How an antibody learns to grip an arginine-rich strand on topoisomerase II

Our target today is bacterial topoisomerase II, possibly just one domain of it. Enzymes of this family pass one DNA double helix through another. Every claim about structure or binding here comes from a computer model; nothing has been tested at the bench.

Target: MARNQVIRFKLYLSYDQFLAVYQGIANTVNVRADDGRRIQFPASKIQRFLTKDGIQGYFEMELTPHNKFVAINRIA

Starting design, heavy and light variable chains: VH: EVQLVQSGAEVKKPGASVKVSCKASGYTIKNYETYWVRQAPGQGLEWIGEIDPLLNFTNFNEKFKSRATLTVDTSTSTAYLELSSLRSEDTAVYYCARQAPDRYWGQGTLVTVSS VL: DIQMTQSPSSLSASVGDRVTITCKASQNIFPALAWFQQKPGKAPKGLIYSASSLQSGVPSRFSGSGSGTDFTLTISSLQPEDFATYYCQQAWDDSLTFGQGTKVEIK

Backbone model:
């Protein structure tokens, strides 16, 4: 049964913190998901959620059964 | 079948180091985090840290940060925990485990620290 | 540091009983909480992740719930194989802290 995976995580970065990550050498975000695993993804995947207050929210990432990115949405 | 087979029991003196191995089979070790947990006799579980060899990332419980080293040798499919400056309170069973949420665990390695 | 406190520290129950174990976090971590089972001489086994999600292969008599800082593991009908120690673990911050454990004895 090969259904897409859903991974949820919180992310709270100030505007300056996000900018530092986005402009860094790796330009990736590293977070701990609600299920305890660590995930890492390009900062560009979450850039559309950036405001003057930074990145603030609870997010849901959808992956294929083989861990390929499908989507990311803020759910709270 | 996913298996994690750990090295045998160790007896060490205070001040020494120990290196516990965790050989993975049934999956590509580079593609998963390996977690390390210990349990002192009659005590609860204590998380030590994690390593993701694909992301070249390690993270530790602050208690162990100065004394613990995590490595993975992808050519032998083996993860290692090295703990230095051993004390008697480091006597415990040490477990490796593959990533959450469906964790697979090694059988445990007893490390005894005594003079 | 997030501290996890379980209660009770031990309990005795009969086969078929509904058993409830609680875990309290020192701060709001909902829903980032896992439950583990450990039998004597064995490695731990995962039961629940994300407060209420059942890990694969775990019997449906196990369930998890929670809000804010308070979390519950429930065994709806205790079986002889459920004799074990149960641990909660927070998955909120970088360090994955366990509770001190709850021993379930069958009478």
């Amino acid at each position: 049964m090969a259904r897409n995976q859903v991974i949820r995580f919180k992310l709270y970065l100030s505007y300056d913190q996000f900018l530092a990550v986005y402009q860094g050498i790796a330009n990736t975000v590293n977070v701990r998901a609600d299920d305890g695993r660590r995930i890492q993804f390009p900062a560009s995947k979450i850039q559309r959620f950036l405001t003057k207050d930074g990145i603030q929210g609870y997010f849901e990432m959808e992956l294929t059964p083989h861990n390929k990115f499908v989507a990311i949405n803020r759910i709270a | 079948e996913v298996q994690l087979v750990q090295s045998g029991a160790e007896v060490k003196k205070p001040g020494a180091s120990v290196k516990v191995s965790c050989k993975a089979s049934g999956y590509t070790i580079k593609n998963y985090e390996t977690y390390w947990v210990r349990q002192a006799p009659g005590q609860g579980l204590e998380w030590i840290g994690e390593i993701d060899p694909l992301l070249n990332f390690t993270n530790f419980n602050e208690k162990f940060k100065s004394r613990a080293t995590l490595t993975v040798d992808t050519s032998t499919s083996t993860a290692y925990l090295e703990l230095s400056s051993l004390r008697s309170e480091d006597t415990a069973v040490y477990y490796c485990a593959r990533q959450a949420p469906d964790r697979y665990w090694g059988q445990g390695t007893l490390v005894t620290v005594s003079s | 540091d997030i501290q996890m406190t379980q209660s009770p520290s031990s309990l005795s129950a009969s086969v078929g009983d509904r058993v409830t174990i609680t875990c309290k976090a020192s701060q709001n971590i909902f829903p980032a909480l896992a439950w583990f089972q450990q039998k004597p001489g064995k490695a731990p086994k995962g039961l629940i992740y994300s407060a209420s999600s059942l890990q694969s292969g775990v019997p449906s008599r196990f369930s998890g719930s929670g809000s804010g800082t308070d979390f519950t593991l429930t065994i709806s009908s205790l079986q002889p194989e459920d004799f074990a120690t149960y641990y909660c673990q927070q998955a909120w911050d970088d360090s994955l802290t366990f509770g001190q454990g709850t021993k379930v004895e069958i009478k």

Residues are numbered sequentially along each chain, not by an antibody scheme. In the model, the starting design sits over strands rich in positive charge, with the target's Arg32, Arg38 and Lys10, beside an acidic loop, Asp34 and Asp35. On the heavy chain, Glu50 forms salt bridges with Arg32 and Arg38, Glu33 hydrogen-bonds to the backbone of Arg38, Phe57 covers Asn30 and Arg38, Leu55 rests on Gln40, and Ala100 meets Gly36. On the light chain, Asp94 pairs with Arg38, Trp92 lies against Lys10, Leu96 covers Arg32, and Pro31, Ala32 and Tyr49 line the acidic loop. Each mutant below changes the best design so far.

Mutant 1. Following heavy Y35R + light L96Y, the target will, by prediction, be bound much worse than by the best design so far, which stays. Heavy Tyr35, in CDR-H1, has no lasting contact, while light Leu96, in CDR-L3, covers the target's Arg32. The mutant's pose is too uncertain to read new contacts. One possible reason is that Arg35 brings positive charge towards a positive surface.

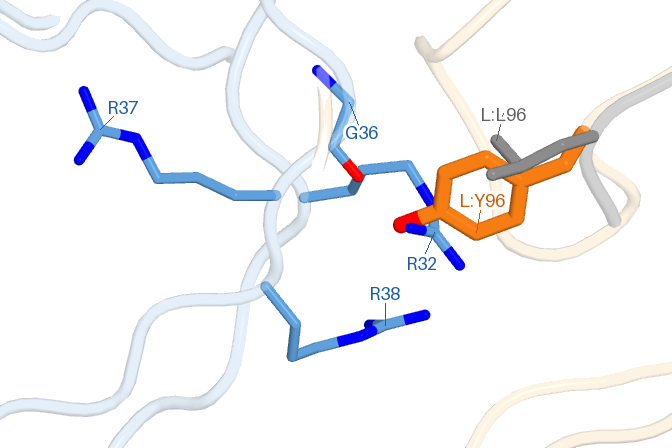
Light L96Y laid onto the earlier design's pose, near the target's Arg32, Gly36, Arg37 and Arg38, with the old side chain gray, the new one orange and the target's residues blue. Each close-up shows one of several predicted models, with close polar atoms joined by dashes; only those that persist from model to model count as bonds in the text.

Mutant 2. The heavy P101G variant, modelled in complex with the target, is seemingly a much weaker binder, so it is dropped. Pro101 sits in CDR-H3 without a steady contact of its own, and the mutant gives no reliable pose. Glycine is far more flexible than proline, so the loop may lose its shape.

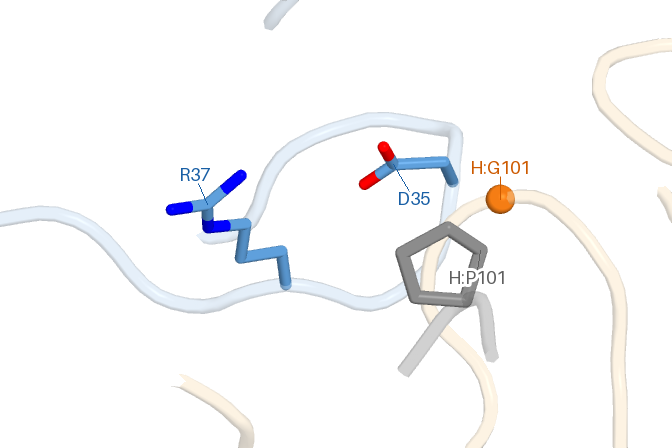
Heavy P101G, with the target's Asp35 and Arg37.

Mutant 3. When heavy E50W + A100Y is introduced into the best design so far, predicted binding to the target is weakened, and the mutant is not kept. Glu50, in CDR-H2, gives up its salt bridges with the target's Arg32 and Arg38; Ala100, in CDR-H3, gives up its small contact with Gly36. What replaces them is unclear, as the pose is unreliable. Tryptophan cannot supply the lost negative charge, a likely handicap, though the two mutations are not separated.

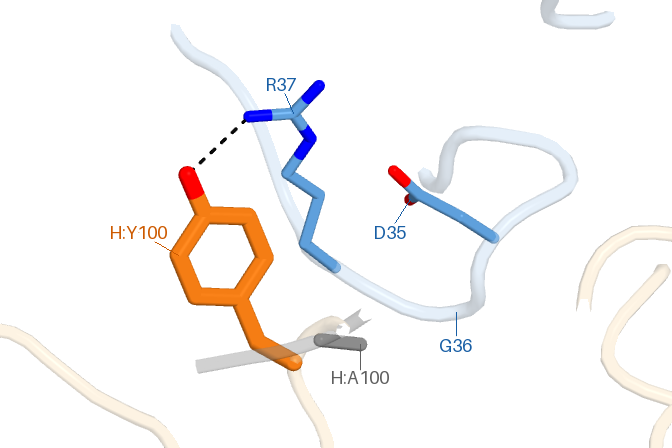
Heavy A100Y, with the target's Asp35, Gly36 and Arg37.

Mutant 4. With heavy F57I + A100H + light S50L, the binder is expected to bind less tightly, and the earlier design stands. Heavy Phe57, in CDR-H2, had covered the target's Asn30 and Arg38; heavy Ala100 had met Gly36; light Ser50, in CDR-L2, had only brushed Asp34 and Asp35. Again the new pose can't be trusted. Isoleucine lacks the flat ring that can lie over an arginine, which may matter, but any of the three could be responsible.

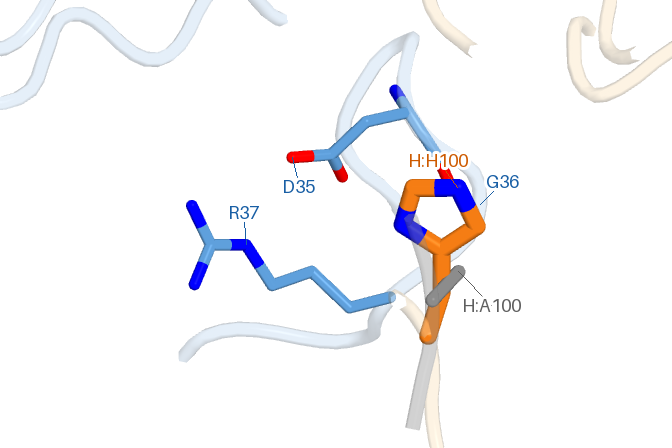
Heavy A100H, with the target's Asp35, Gly36 and Arg37.

Mutant 5. Carrying heavy A100S, the binder is probably no different from the best design so far, which is retained. This is position 100 on its own. Serine loses alanine's contact with the target's Gly36, yet the prediction hardly moves. The two side chains are close in size, and that small contact seems to carry little weight.

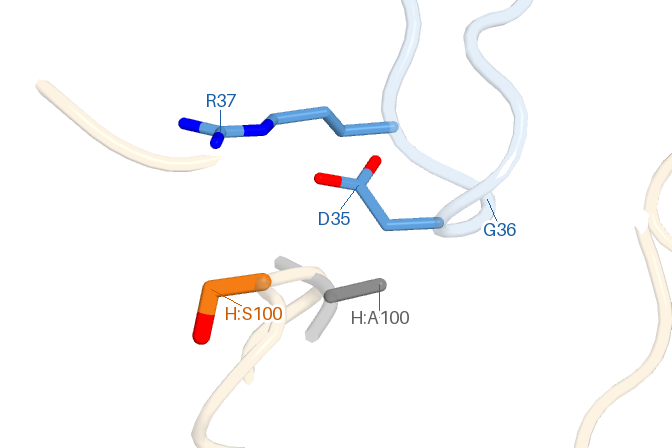
Heavy A100S, with the target's Asp35, Gly36 and Arg37.

Mutant 6. For the light F30Y + P31S variant, binding to the target probably improves, and this becomes the best design so far. Both residues are in CDR-L1. Phe30 had no steady contact; Tyr30 now lies against the target's Tyr58 and Ala76. Pro31 had rested on Asp34, whereas Ser31 only grazes Asp34 and Tyr58. The new aromatic contact is the likelier source of the gain, but the pair is not separated.

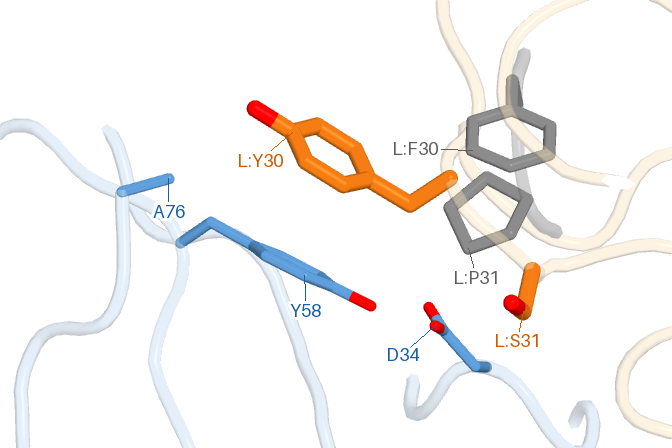
Light F30Y and P31S, with the target's Asp34, Tyr58 and Ala76.

Mutant 7. Following light W92Y, the target will, by prediction, be bound better than by the best design so far, and the mutation is carried forward. In CDR-L3, Trp92 had covered the target's Lys10 and Tyr58. Tyr92 keeps Lys10, adding a hydrogen bond from its own backbone, and light Asp94 gains a salt bridge with Arg32. There are losses too: heavy Glu50 lets go of Arg38, heavy Phe57 of Asn30, and light Tyr30 of Ala76. Perhaps the smaller ring simply fits better here.

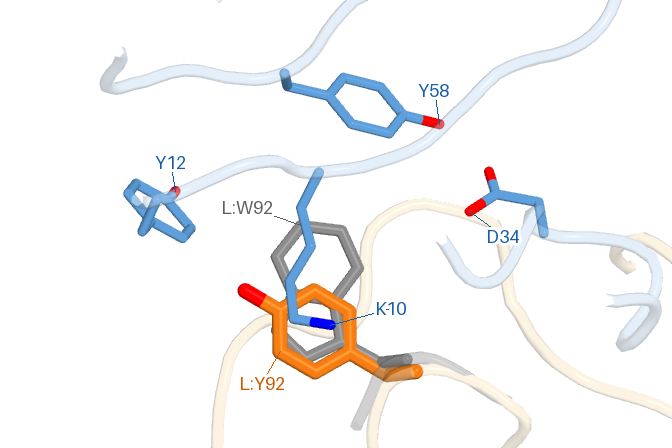
Light W92Y, with the target's Lys10, Tyr12, Asp34 and Tyr58.

Mutant 8. The light D94Y variant, modelled in complex with the target, is seemingly a far weaker binder, and it goes no further. Asp94, in CDR-L3, had held both Arg32 and Arg38 of the target by salt bridges; Tyr94 just touches Arg32. Heavy Glu33 and Glu50 pick up salt bridges with Arg32 and Arg38 respectively, but heavy Glu33 and Gln99 lose their hydrogen bonds to the target's backbone. Removing a negative charge that faces two arginines is the probable cause.

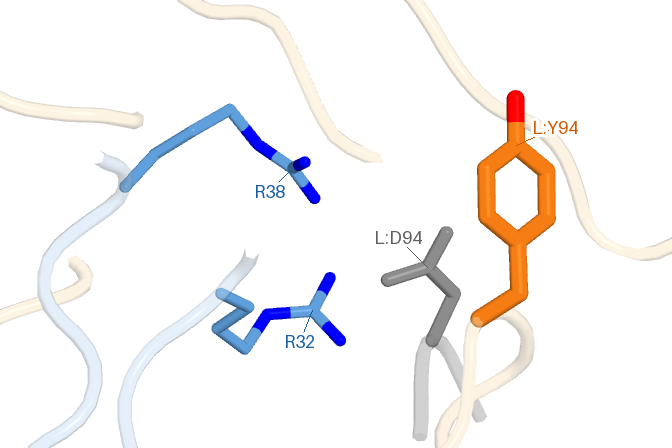
Light D94Y, with the target's Arg32 and Arg38.

Mutant 9. When heavy P101L is introduced into the best design so far, predicted binding to the target is weakened, so proline stays. Leu101 in CDR-H3 actually gains contact with the target's Asp35 and Gly36. Meanwhile heavy Glu33 loses its hold on Arg38, and heavy Gln99 its hydrogen bond to the backbone of Gly36. The greasy new contact, partly against a charged aspartate, seems a poor exchange.

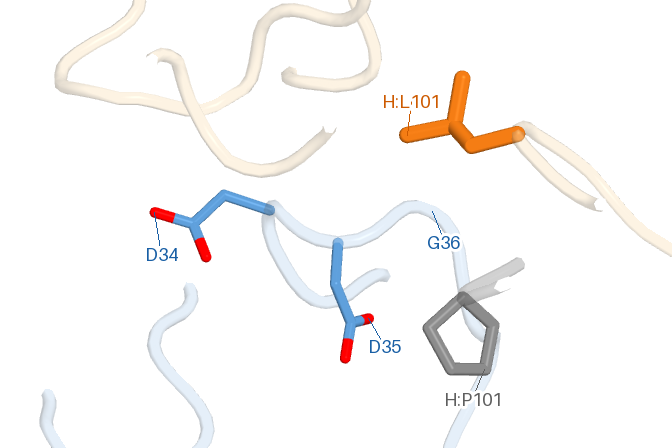
Heavy P101L, the old binder laid onto the new pose, with the target's Asp34, Asp35 and Gly36.

Mutant 10. With heavy E33Y + Q99T, the binder is expected to bind much less tightly, and the pair is abandoned. Glu33 in CDR-H1 and Gln99 in CDR-H3 each hydrogen-bond through the side chain to the target's backbone, at Arg38 and Gly36. The mutant's pose is unreliable. Threonine is shorter than glutamine and may not reach, and tyrosine carries no charge; the shares can't be divided.

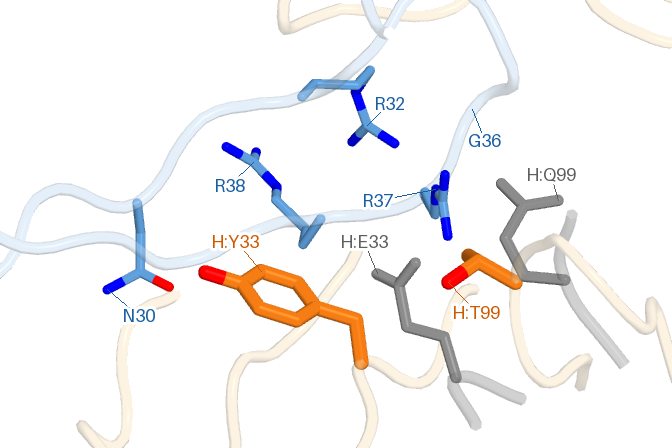
Heavy E33Y and Q99T, with the target's Asn30, Arg32, Gly36, Arg37 and Arg38.

Mutant 11. Carrying heavy F57L + light S31K, the binder is probably weaker than the best design so far, which remains in place. Heavy Phe57 had covered the target's Arg38; Leu57 merely grazes Asn30. Light Lys31 touches Asp34 and Tyr58 as lightly as Ser31 did, despite a charge opposite to Asp34's. The lost aromatic contact is the more visible change, though not a proven cause.

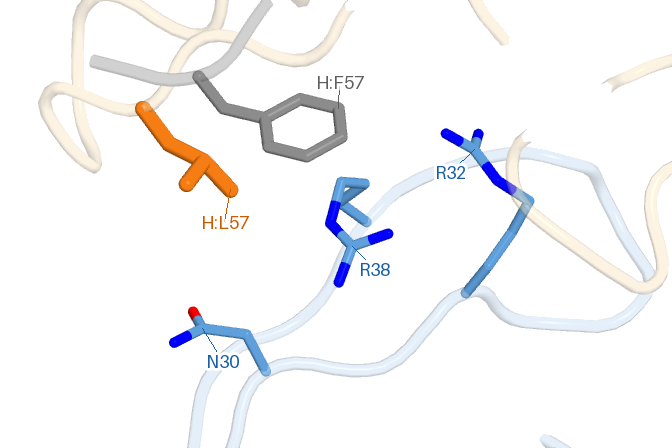
Heavy F57L, with the target's Asn30, Arg32 and Arg38.

Mutant 12. For the heavy L55Y + light L33N + L96E variant, binding to the target probably deteriorates, and nothing is carried forward. Heavy Tyr55, in CDR-H2, covers Arg38 as well as Gln40. Light Asn33, in CDR-L1, grazes Asp34 as leucine did, but light Glu96 scarcely meets Arg32, which Leu96 had covered. Heavy Glu33 and Glu50 gain salt bridges with the arginines, while heavy Glu33 and Gln99 lose their backbone hydrogen bonds. The contacts pull both ways and don't settle the cause.

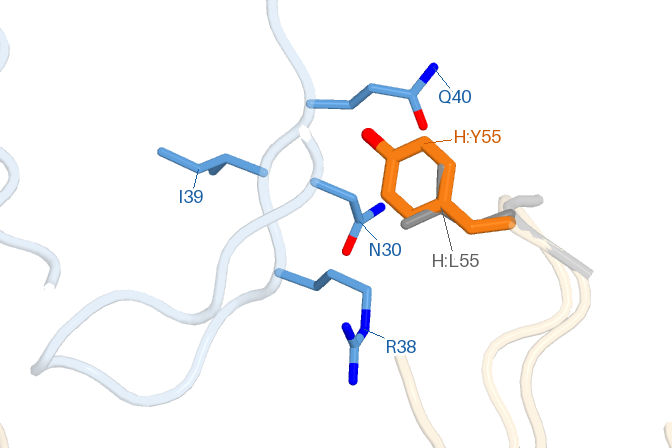
Heavy L55Y, with the target's Asn30, Arg38, Ile39 and Gln40.

Mutant 13. Following light Y30V, the target will, by prediction, be bound far worse than by the best design so far, so tyrosine stays. Val30 still rests on the target's Tyr58, and the listed contacts alone don't explain so large a drop. Valine is smaller and has no aromatic ring, which may make that contact poorer.

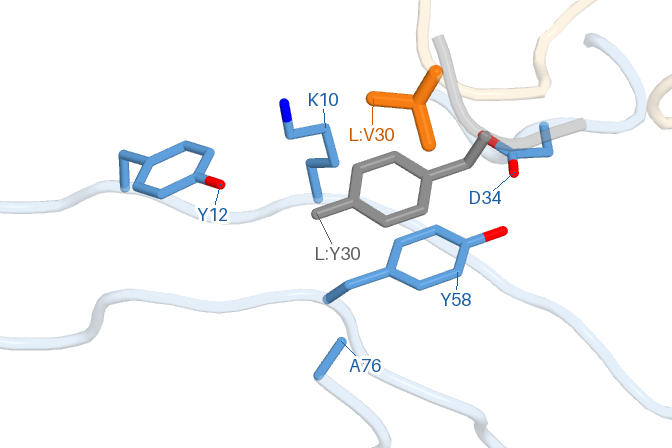
Light Y30V, with the target's Lys10, Tyr12, Asp34, Tyr58 and Ala76.

Mutant 14. The heavy E33Q + Q99Y + light S50H variant, modelled in complex with the target, is seemingly a far weaker binder, and is rejected. All three original side chains hydrogen-bond to the target's backbone: heavy Glu33 at Arg38, heavy Gln99 at Gly36, light Ser50 at Asp35. No dependable pose shows what survives. Bulkier side chains at 99 and 50 may crowd the surface, but the blame can't be assigned.

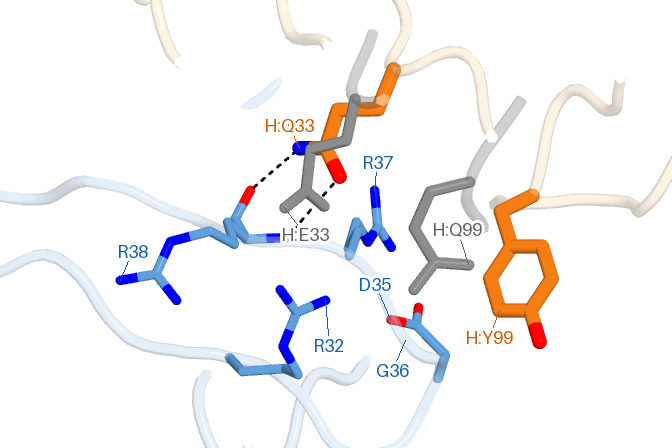
Heavy E33Q and Q99Y, with the target's Arg32, Asp35, Gly36, Arg37 and Arg38.

Mutant 15. When heavy E33D + P53L + T58I is introduced into the best design so far, predicted binding to the target is improved, and all three are carried forward. Asp33 loses glutamate's contacts with Arg38, and neither Leu53 nor Ile58, both in CDR-H2, touches the target steadily. The gains lie elsewhere: heavy Leu55 reaches Arg38, light Tyr30 hydrogen-bonds to Tyr12, and light Ser50 rests on Asp34. The effect looks indirect, and which mutation matters is unknown.

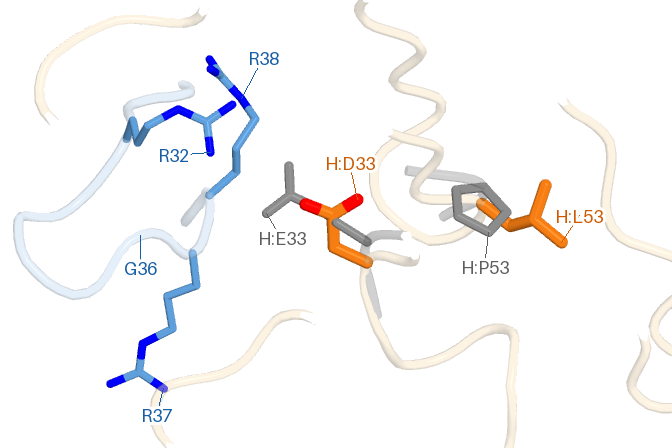
Heavy E33D and P53L, with the target's Arg32, Gly36, Arg37 and Arg38.

Mutant 16. With heavy P101L, now retried in the new background, the binder is expected to bind less tightly, and proline is kept. Pro101 by now covers the target's Asp35 and Arg37; Leu101 covers Asp35 and Gly36. Heavy Gln99 loses its contacts with Gly36, and heavy Arg103 its hydrogen bond to the backbone of Asp35. Leucine's extra flexibility may disturb its loop neighbours.

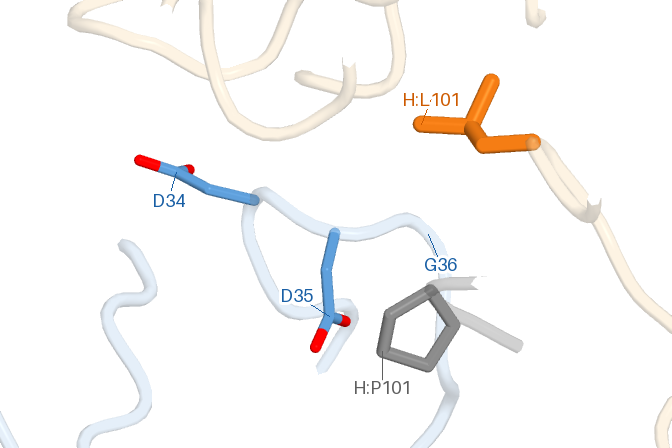
Heavy P101L in the later background, the old binder laid onto the new pose, with the target's Asp34, Asp35 and Gly36.

Mutant 17. Carrying heavy K30T + P101L, the binder is probably much weaker than the best design so far, which is unchanged. Position 30, in CDR-H1, has no steady contact with either residue. Leu101 brings the same losses at heavy Gln99 and Arg103 as it does alone. The contacts don't show why the drop is larger with Thr30; losing a positive charge near Asp34 and Asp35 is only a guess.

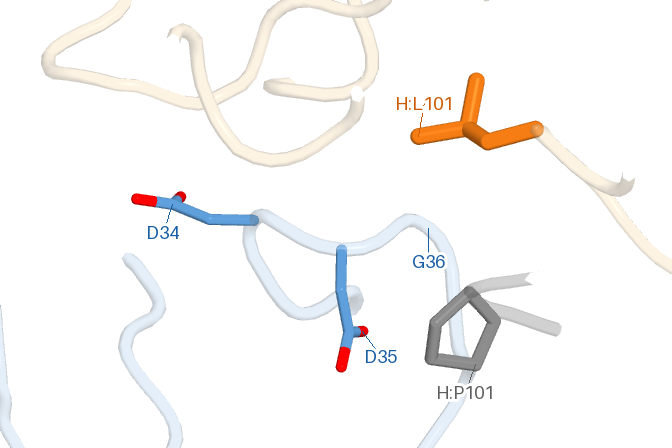
Heavy P101L from the K30T + P101L mutant, the old binder laid onto the new pose, with the target's Asp34, Asp35 and Gly36.

Mutant 18. For the heavy L55G + Q99G + light S50L variant, binding to the target probably deteriorates badly, and it is discarded. Heavy Gly55 barely meets Asn30 and Gln40, where leucine had covered Arg38 and Gln40. Heavy Gly99 has no side chain to hydrogen-bond to Gly36. Light Leu50 still covers the acidic loop but cannot make serine's hydrogen bond to Asp35. Heavy Tyr35 gains hydrogen bonds to Arg32 and Gly36, apparently too little to compensate.

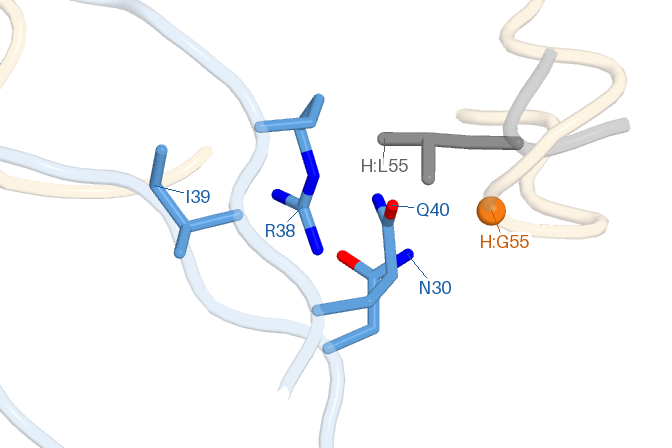
Heavy L55G, with the target's Asn30, Arg38, Ile39 and Gln40.

The best design overall is therefore mutant 15, which carries heavy E33D + P53L + T58I and light F30Y + P31S + W92Y. It is predicted to bind far better than the starting design, with moderate confidence in its interface.

Final design, heavy and light variable chains: VH: EVQLVQSGAEVKKPGASVKVSCKASGYTIKNYDTYWVRQAPGQGLEWIGEIDLLLNFINFNEKFKSRATLTVDTSTSTAYLELSSLRSEDTAVYYCARQAPDRYWGQGTLVTVSS VL: DIQMTQSPSSLSASVGDRVTITCKASQNIYSALAWFQQKPGKAPKGLIYSASSLQSGVPSRFSGSGSGTDFTLTISSLQPEDFATYYCQQAYDDSLTFGQGTKVEIK

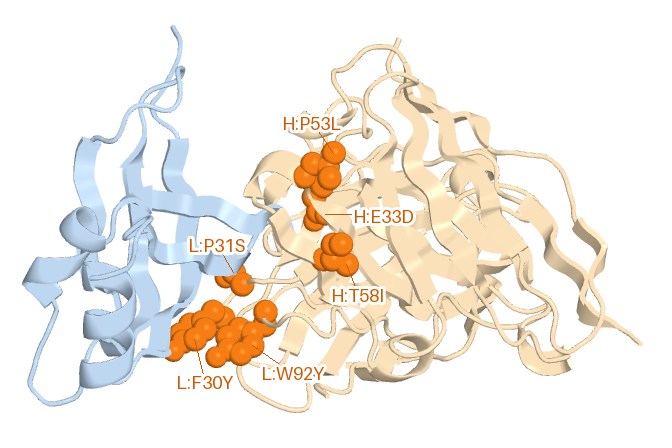
The whole final complex, target pale blue and binder pale orange, with the side chains that differ from the start shown as orange spheres.

So what does this target want from a binder? The predictions favor negative charge facing Arg32 and Arg38. Light Asp94 is the clearest case, tested alone; heavy Glu50 fits the pattern, but was replaced only in company. Light position 30 favors tyrosine, against Tyr58 and Tyr12, and valine there costs a great deal. Light position 92 favors tyrosine over tryptophan beside Lys10.

In CDR-H3, keep Pro101: glycine and leucine both lose when tried alone. Gln99 appears useful for its hydrogen bond to Gly36, and position 100 tolerates alanine or serine. With less certainty, because mutations came together, the predictions favor an aromatic ring at heavy 57, leucine at heavy 55 and light 96, and a small polar serine at light 50. Heavy Asp33 belongs to a successful trio, but its own share is unknown.

Avoid giving up the acids that face the arginines, and avoid loosening CDR-H3. And don't judge a mutation by its new contacts alone: Leu101 gains some and is still predicted to lose, because its neighbours let go.